# Designing an antibody Fv against a polyketide cyclase/dehydrase/lipid transport protein

The target is a polyketide cyclase/dehydrase/lipid transport protein from Alteromonadales.

Target sequence: MEFSIVSSISNNSLRFSSLEPEYVTVDLSGVVSASVRVCTYTDENGISNWLNKLASFSKPWKSVIEWQSLESQFSISATCSSLGEVRLSFQLSDMHGHPEEWHVTSSILTDFGQLPVLAKQAERFFNHART

Starting Fv: VH: QVQLQESGPGLVAPSQSLSITCTVSGFSLTRYSVNWVRQPPGKGLEWLGMIKPNGDKIYNSALKSRLSISKDNSKSQVFLKMNSLHTDDTARYYCARSNGSVIVYWGQGTTVTVSS VL: DIVLTQSPASLSASVGETVTITCRASGNIRGFLAWYQQKQGKSPQLLVYYADDLEDGVPSRFSGSGSGTQYSLKINSLQPDDFGSYYCQHFLNTSTFGGGTKLEIK

Computed backbone of the complex, before any changes:
């Protein structure tokens, strides 16, 4: 079972898979490829709740709305233009404190009108292991 | 300047296929979605579908079995094909650009008549 | 599929009057609604997006409102240039237009 956020303008995507009680695998695909196992301890529904918050607005919001994992392997923020152009900016990182520590920063564009669908898909994915 | 211009066959026989080309300028099809909308004479607007910058398509569910939307990014062209035409498909056909999910820029439209 | 029902289908009013056009959705569209004006022989023009945000260049005598399943477009102090047809459109996932409202100036 998996959940993906696919860019409306390119083949870039974030894929969430291999859901475990305290972990999820996050894959960036497209021009750049990266993979990290993200610790979700203390906030295992955090990504789903963040998407639900974005989907709850009746019109484009004006702030930056963000979430990050406990160990900072994954952080993501969302901005929205007045016409509903959504930018999801994120960082994947791993090997913290190791000489080969790495970071990848990128973005995925989507639409305000698609956020309810994304939130529903994320809810199904992150809740499937509990039922 | 953002411009969209539709070009179609004018007259088409029933049961045949309709092909319309939308030629765009002032923006890239790799950045913005394009919608197709039609308007029968004296009637309201009907959304037909859209193609996203990445090539994904969404269709009006009532018409999706007869519709195909495609594009050529390098030629700045979007294509609408509709099969199995009926006289009820007589309309002015528009292409229109979205910013996000909101349609902002419209072409002039092209009239297609489906008649024997 | 969400159906939009506009009322009235047609309306006659005098210059200077205030009119309200309504758009009812068959399901909750969460404010994902736009209004368009179409003058005779012309393409539609965006007036309002996300229920109540005016497009740049649209006179402030136009206003949108509503939430859930009930939406309205209000035109204060009608001008001769305001006659034509008005359409609501939802854009939650897919898209649908309302049936339209023809506004004629007396």
């Amino acid at each position: 079972m998996e959940f993906s956020i696919v860019s409306s303008i390119s083949n870039n995507s974030l894929r969430f898979s291999s859901l475990e009680p305290e972990y999820v695998t996050v894959d960036l695909s497209g021009v750049v490829s990266a993979s990290v196992r993200v610790c979700t301890y203390t906030d295992e529904n955090g990504i789903s709740n963040w998407l639900n918050k974005l989907a709850s607005f009746s019109k484009p919001w004006k702030s930056v709305i963000e979430w990050q994992s406990l160990e900072s392997q994954f952080s993501i923020s969302a901005t929205c233009s007045s016409l509903g152009e959504v930018r999801l900016s994120f960082q994947l990182s791993d090997m913290h404190g190791h000489p080969e520590e790495w970071h990848v920063t990128s973005s995925i564009l989507t639409d305000f009108g698609q956020l309810p669908v994304l939130a529903k898909q994320a809810e199904r994915f992150f809740n499937h292991a509990r039922t | 300047q953002v411009q969209l211009q539709e070009s179609g066959p004018g007259l088409v026989a029933p049961s045949q296929s309709l092909s319309i080309t939308c030629t765009v300028s002032g923006f890239s099809l790799t950045r913005y979605s394009v919608n197709w909308v039609r308007q029968p004479p004296g009637k309201g607007l009907e959304w037909l579908g859209m193609i996203k910058p990445n090539g994904d398509k969404i269709y009006n569910s009532a018409l999706k079995s007869r519709l195909s939307i495609s594009k050529d990014n390098s030629k700045s062209q979007v294509f609408l094909k509709m099969n199995s035409l009926h006289t009820d498909d007589t309309a002015r056909y528009y292409c229109a650009r979205s910013n996000g999910s909101v349609i902002v820029y419209w072409g002039q439209g092209t009239t297609v008549t489906v008649s024997s | 599929d969400i159906v939009l029902t506009q009322s009235p289908a047609s309306l006659s009013a005098s210059v200077g009057e205030t009119v309200t056009i309504t758009c009812r959705a068959s399901g909750n569209i969460r404010g994902f609604l736009a209004w368009y004006q179409q003058k005779q022989g012309k393409s539609p023009q965006l007036l309002v997006y996300y229920a109540d945000d005016l497009e740049d260049g649209v006179p402030s005598r136009f206003s949108g409102s509503g939430s859930g399943t009930q939406y309205s477009l209000k035109i204060n102090s009608l001008q001769p240039d305001d006659f034509g047809s008005y359409y609501c459109q939802h854009f939650l996932n897919t898209s649908t237009f309302g049936g339209g409202t023809k506004l004629e100036i007396k």

All structures and outcomes here are computed predictions, not experimental measurements.

## Round 1: H:R31S, H:K52D, H:G100Y

H: and L: mark the binder's heavy and light chains, each numbered sequentially; target residues have no prefix. These substitutions fall in CDR-H1, H2 and H3, respectively. The starting design, our first parent, has no reliable pose, so the old residues have no assignable contacts. With the substitutions, predicted binding declines. The variant is also hard to place, leaving the cause unclear.

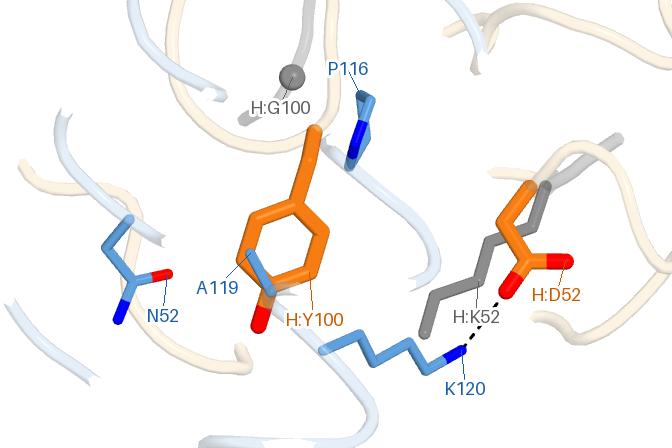
H:G100Y and H:K52D near N52, P116, A119 and K120, with the old binder laid onto the new pose, old side chains gray, new ones orange and target residues blue. Throughout, dashed lines are the polar contacts of just the one model drawn; the text follows the consensus of the predictions, so the two can differ.

## Round 2: H:N54V, H:G100L, L:Y49N

The same unplaced parent is altered in CDR-H2, CDR-H3 and the light framework. Its modelled grip loosens. Again, no trustworthy pose emerges to explain why.

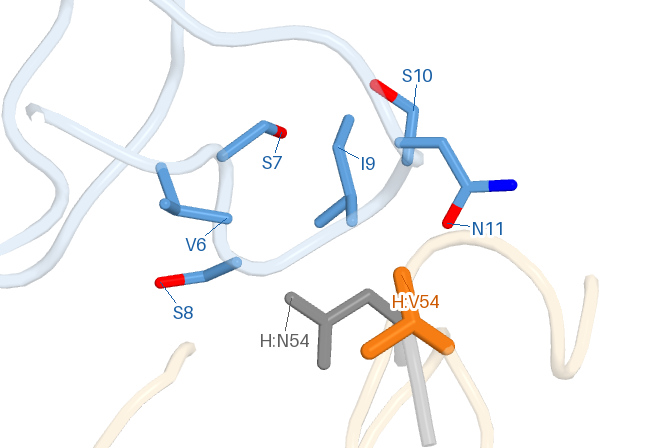
H:N54V beside target residues V6 through N11.

## Round 3: H:G100P

This time the CDR-H3 glycine, still without known partners, changes alone. The variant far outperforms the parent in prediction and replaces it. A credible pose appears, with H:P100 against the strand residues G84, E85 and D111. Glycine is flexible while proline restricts the backbone, so the ring probably holds the loop in a shape that fits these strands.

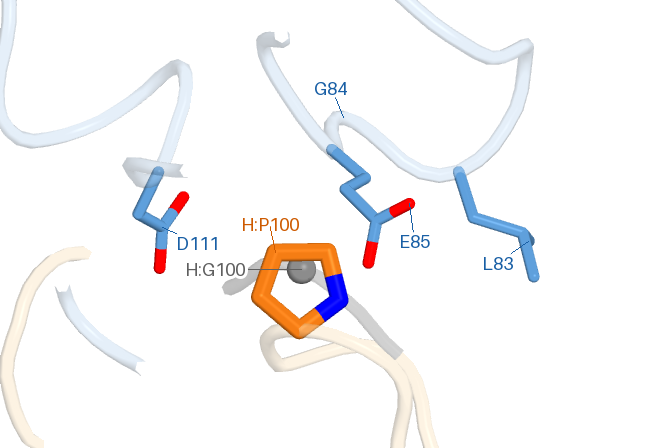
H:G100P with L83, G84, E85 and D111.

## Round 4: H:R31E, L:F32L, L:Y50L

H:R31 forms a salt bridge with E85. L:F32, in CDR-L1, rests on the helical F112 and G113. L:Y50, in CDR-L2, touches K59, P60, L83, G84 and F112 and hydrogen-bonds to the L83 backbone. Once all three change, the Fv is predicted to be a much weaker binder, and its pose becomes uncertain. Glutamate may repel E85, and leucines offer less surface than aromatic rings, but these effects cannot be separated.

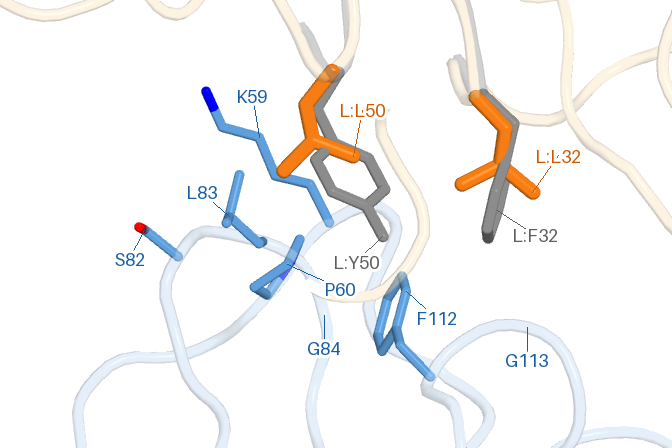
L:Y50L and L:F32L, laid onto the parent's pose, near K59, P60, L83, F112 and G113.

## Round 5: H:P53V

H:P53, in CDR-H2, lies against the target's loop residue I9. When valine replaces it, predicted binding falls sharply. Valine still reaches I9, but the H:R31 salt bridge and the contact between H:N54 and S10 disappear. This proline likely helps position other residues, which hydrophobicity alone cannot do.

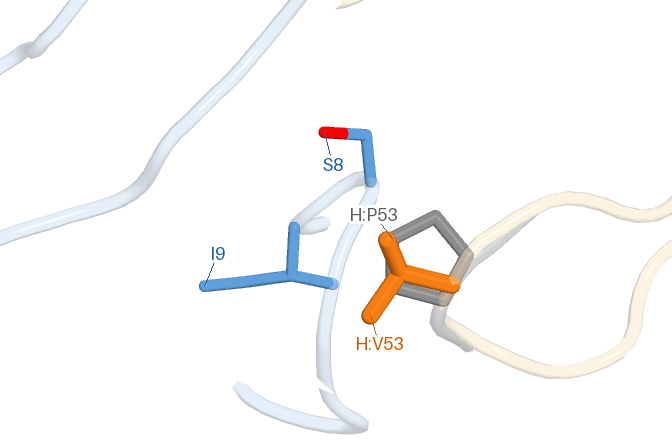
H:P53V beside S8 and I9.

## Round 6: H:R31E, H:P100F, L:E55A

H:R31 pairs with E85, H:P100 sits on G84, E85 and D111, and L:E55 in CDR-L2 has no lasting target contact. The substitutions greatly loosen the computed grip.

H:F100 keeps proline's partners and L:A55 stays out of contact, but H:E31 only grazes I9. Hydrogen bonds from H:N54 to the S8 backbone and H:S101 to D111 vanish, as does H:V102's contact with L83. New packing on S8 and P116 does not compensate. Charge reversal and a reshaped CDR-H3 are both plausible causes.

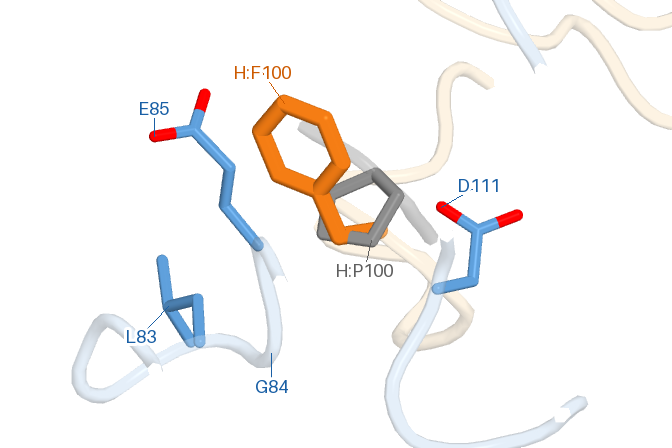
H:P100F with L83, G84, E85 and D111.

## Round 7: L:Y49H

The framework residue L:Y49 leans on the target loop at S82 and L83. The histidine variant outperforms the parent in prediction and is carried forward. Its partners are unchanged, so the contacts do not explain the gain; a smaller polar ring may simply fit better.

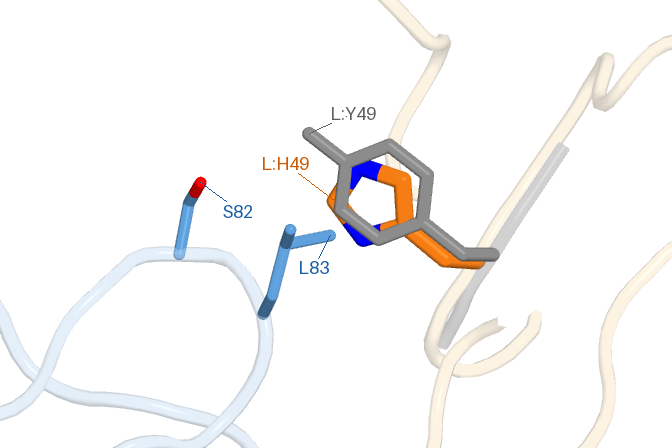
L:Y49H against S82 and L83.

## Round 8: L:Y50W

L:Y50 spans K59, P60, L83, G84 and F112 while bonding to the L83 backbone. With tryptophan, the Fv becomes a far weaker binder in the model. The packing partners remain, but the hydrogen bond moves to the S82 backbone, and L:N93 in CDR-L3 loses its bond to Q114. The larger ring probably nudges the light chain out of position.

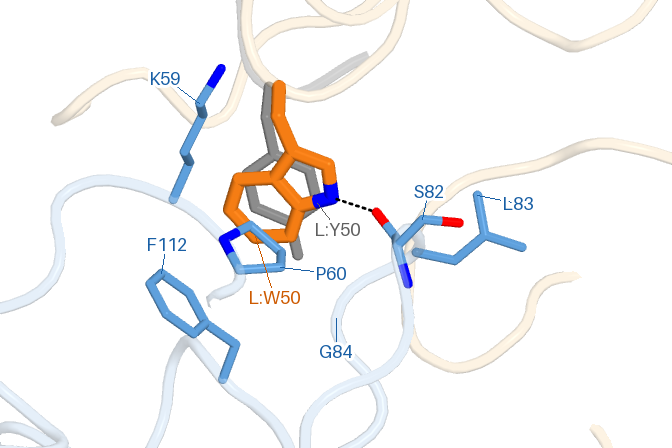
L:Y50W among K59, P60, S82, L83, G84 and F112.

## Round 9: H:N99K

H:N99, in CDR-H3, only brushes L83 and E85. When lysine is introduced, predicted binding drops steeply and no dependable pose remains. A nearby glutamate does not guarantee a salt bridge: lysine may be too long here, or asparagine may support the loop's shape.

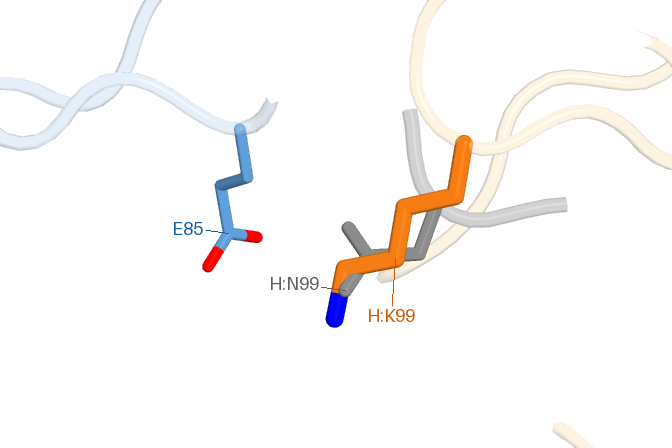
H:N99K near E85.

## Round 10: H:N54Y, L:Y50R, L:D52T

H:N54 lies along S8, I9 and S10, L:Y50 holds its broad patch, and L:D52 in CDR-L2 forms a salt bridge with K59. Changing them loosens the modelled grip severely and leaves the pose unresolved. Removing an acid and adding a base near K59 is a likely problem, though no substitution is isolated.

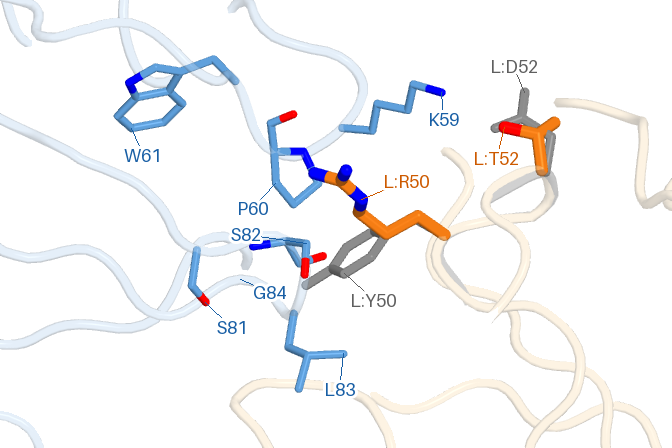
L:Y50R and L:D52T, laid onto the parent's pose, near K59, P60, S82 and L83.

## Round 11: H:N54E, L:F32G, L:L92A

H:N54 contacts S8 through S10, L:F32 covers F112 and G113, and L:L92 in CDR-L3 meets G113. The variant falls far short of the parent in prediction. H:E54 merely skims S8, and both shortened light-chain residues lose steady contact. The cost probably reflects lost packing on the loop, the helix or both.

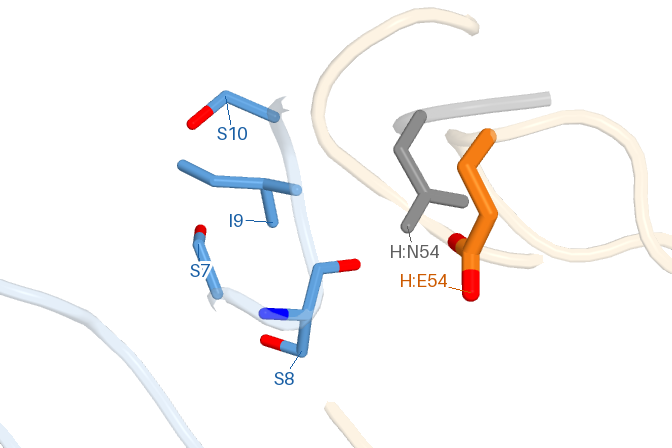
H:N54E beside S7, S8, I9 and S10.

## Round 12: H:N54K, L:R30M, L:G31T

H:N54 again starts against S8 through S10. In CDR-L1, L:R30 grazes S58, G113 and P116, while L:G31 has no stable partner. With these substitutions the Fv is predicted to bind more tightly, and all three enter the parent.

H:K54 keeps the packing and hydrogen-bonds to the S7 and S10 backbone. L:T31 bonds to the S58 backbone, while L:M30 only brushes S58. Loops often expose backbone groups to side-chain donors, so the new bonds plausibly explain the gain, although the credit cannot be divided.

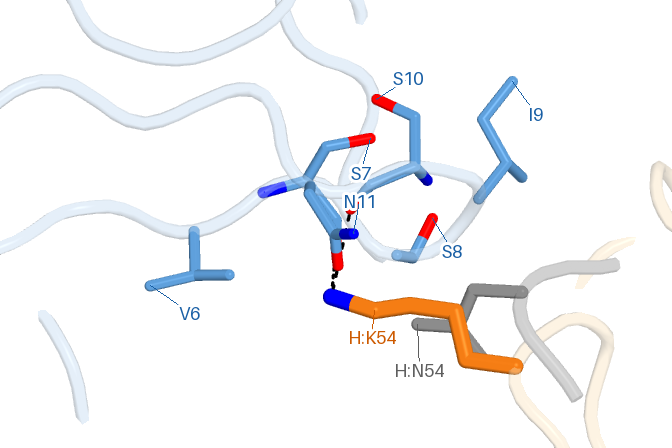
H:N54K along target residues V6 through N11.

## Round 13: L:H49D, L:Y50F, L:D52E

In this parent, L:H49 touches S82 and L83 and also bonds to the S82 backbone. L:Y50 bonds to the L83 backbone, and L:D52 pairs with K59. When all three are replaced, predicted binding declines sharply and the pose is no longer reliable. Aspartate lacks histidine's donor, phenylalanine lacks tyrosine's hydroxyl, and glutamate lengthens the acid; any of these could matter.

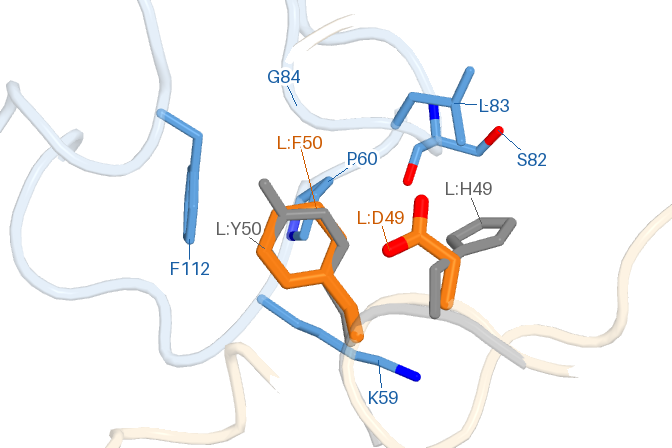
L:Y50F and L:H49D, laid onto the parent's pose, near K59, P60, S82, L83 and F112.

## Round 14: L:M30D

L:M30 makes only glancing contact with S58. Aspartate leaves the computed grip about as it was, and the parent stays. The contact remains marginal, suggesting that this peripheral position tolerates quite different chemistry.

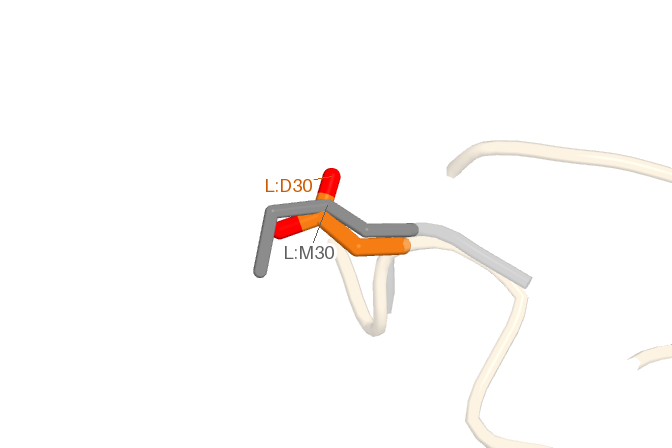
L:M30D, with no target residue close enough to be drawn.

## Round 15: H:S101T

H:S101, in CDR-H3, hydrogen-bonds to D111. The threonine variant underperforms the parent in prediction. It retains a hydroxyl but loses steady target contact, perhaps because the added methyl group turns that hydroxyl away from D111.

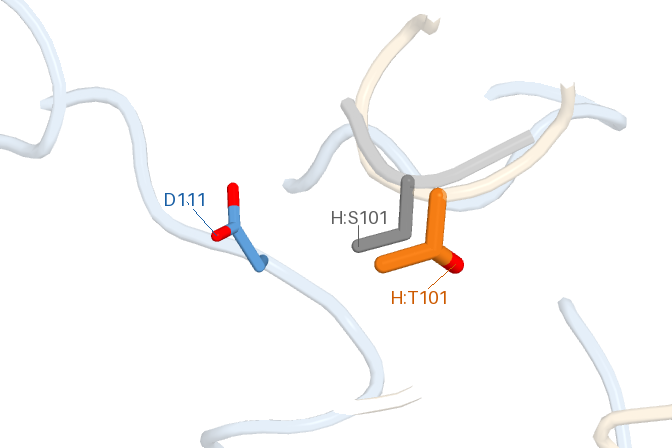
H:S101T near D111.

## Round 16: H:P100K

H:P100 rests on G84, E85 and D111. With lysine there, the Fv is expected to be a much weaker binder, and it cannot be placed with confidence. Despite two neighboring acids, positive charge apparently cannot replace the shape that proline provides.

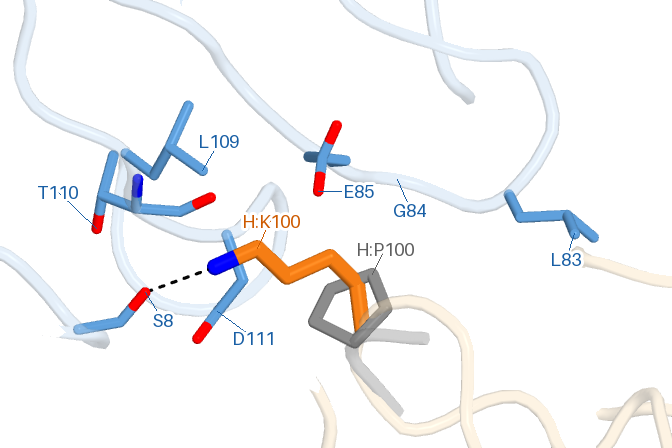
H:P100K near L83, G84, E85, L109 and D111.

## What the target wants from a binder

The best design is the parent from round 12, carrying H:N54K, H:G100P, L:R30M, L:G31T and L:Y49H. It has a confidently modelled interface and far better predicted binding than the start.

Final Fv: VH: QVQLQESGPGLVAPSQSLSITCTVSGFSLTRYSVNWVRQPPGKGLEWLGMIKPKGDKIYNSALKSRLSISKDNSKSQVFLKMNSLHTDDTARYYCARSNPSVIVYWGQGTTVTVSS VL: DIVLTQSPASLSASVGETVTITCRASGNIMTFLAWYQQKQGKSPQLLVHYADDLEDGVPSRFSGSGSGTQYSLKINSLQPDDFGSYYCQHFLNTSTFGGGTKLEIK

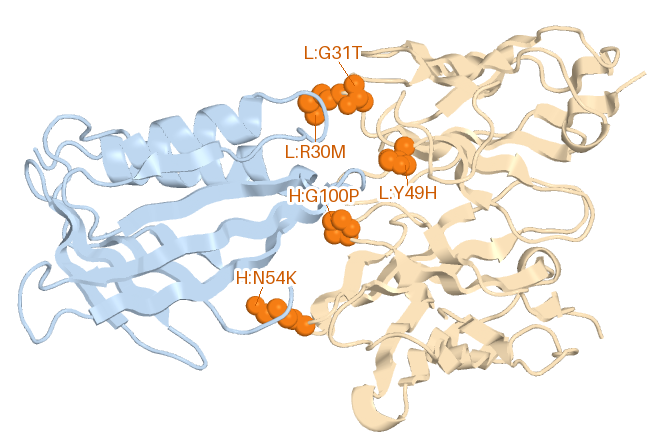
The final complex, with the target pale blue, the binder pale orange and side chains that differ from the start as orange spheres.

On the heavy chain, the predictions favor proline at H:100 against G84, E85 and D111, serine at H:101 bonding to D111, and a positive H:R31 opposite E85. H:V102 and H:V104 add hydrophobic contact with L83. The S7 to S10 loop suits proline at H:53 and a long donor such as H:K54.

On the light chain, they favor histidine at L:49 and tyrosine at L:50, each combining ring packing with a backbone hydrogen bond at S82 or L83. The acids L:D52 and L:D53 pair with K59, and the hydroxyl-bearing L:T31 bonds to the S58 backbone. Hydrophobic L:F32 and L:L92 cover the helix at F112 and G113, while polar L:N93 bonds to Q114. Several of these roles rest on modelled contacts or grouped substitutions alone, and L:30 appears permissive.

The predictions argue against replacing either proline, placing lysine at H:99 or H:100, or enlarging L:Y50 or H:S101. Less directly, they discourage an acid facing E85, a base facing K59, and trimming the side chains that cover the helix.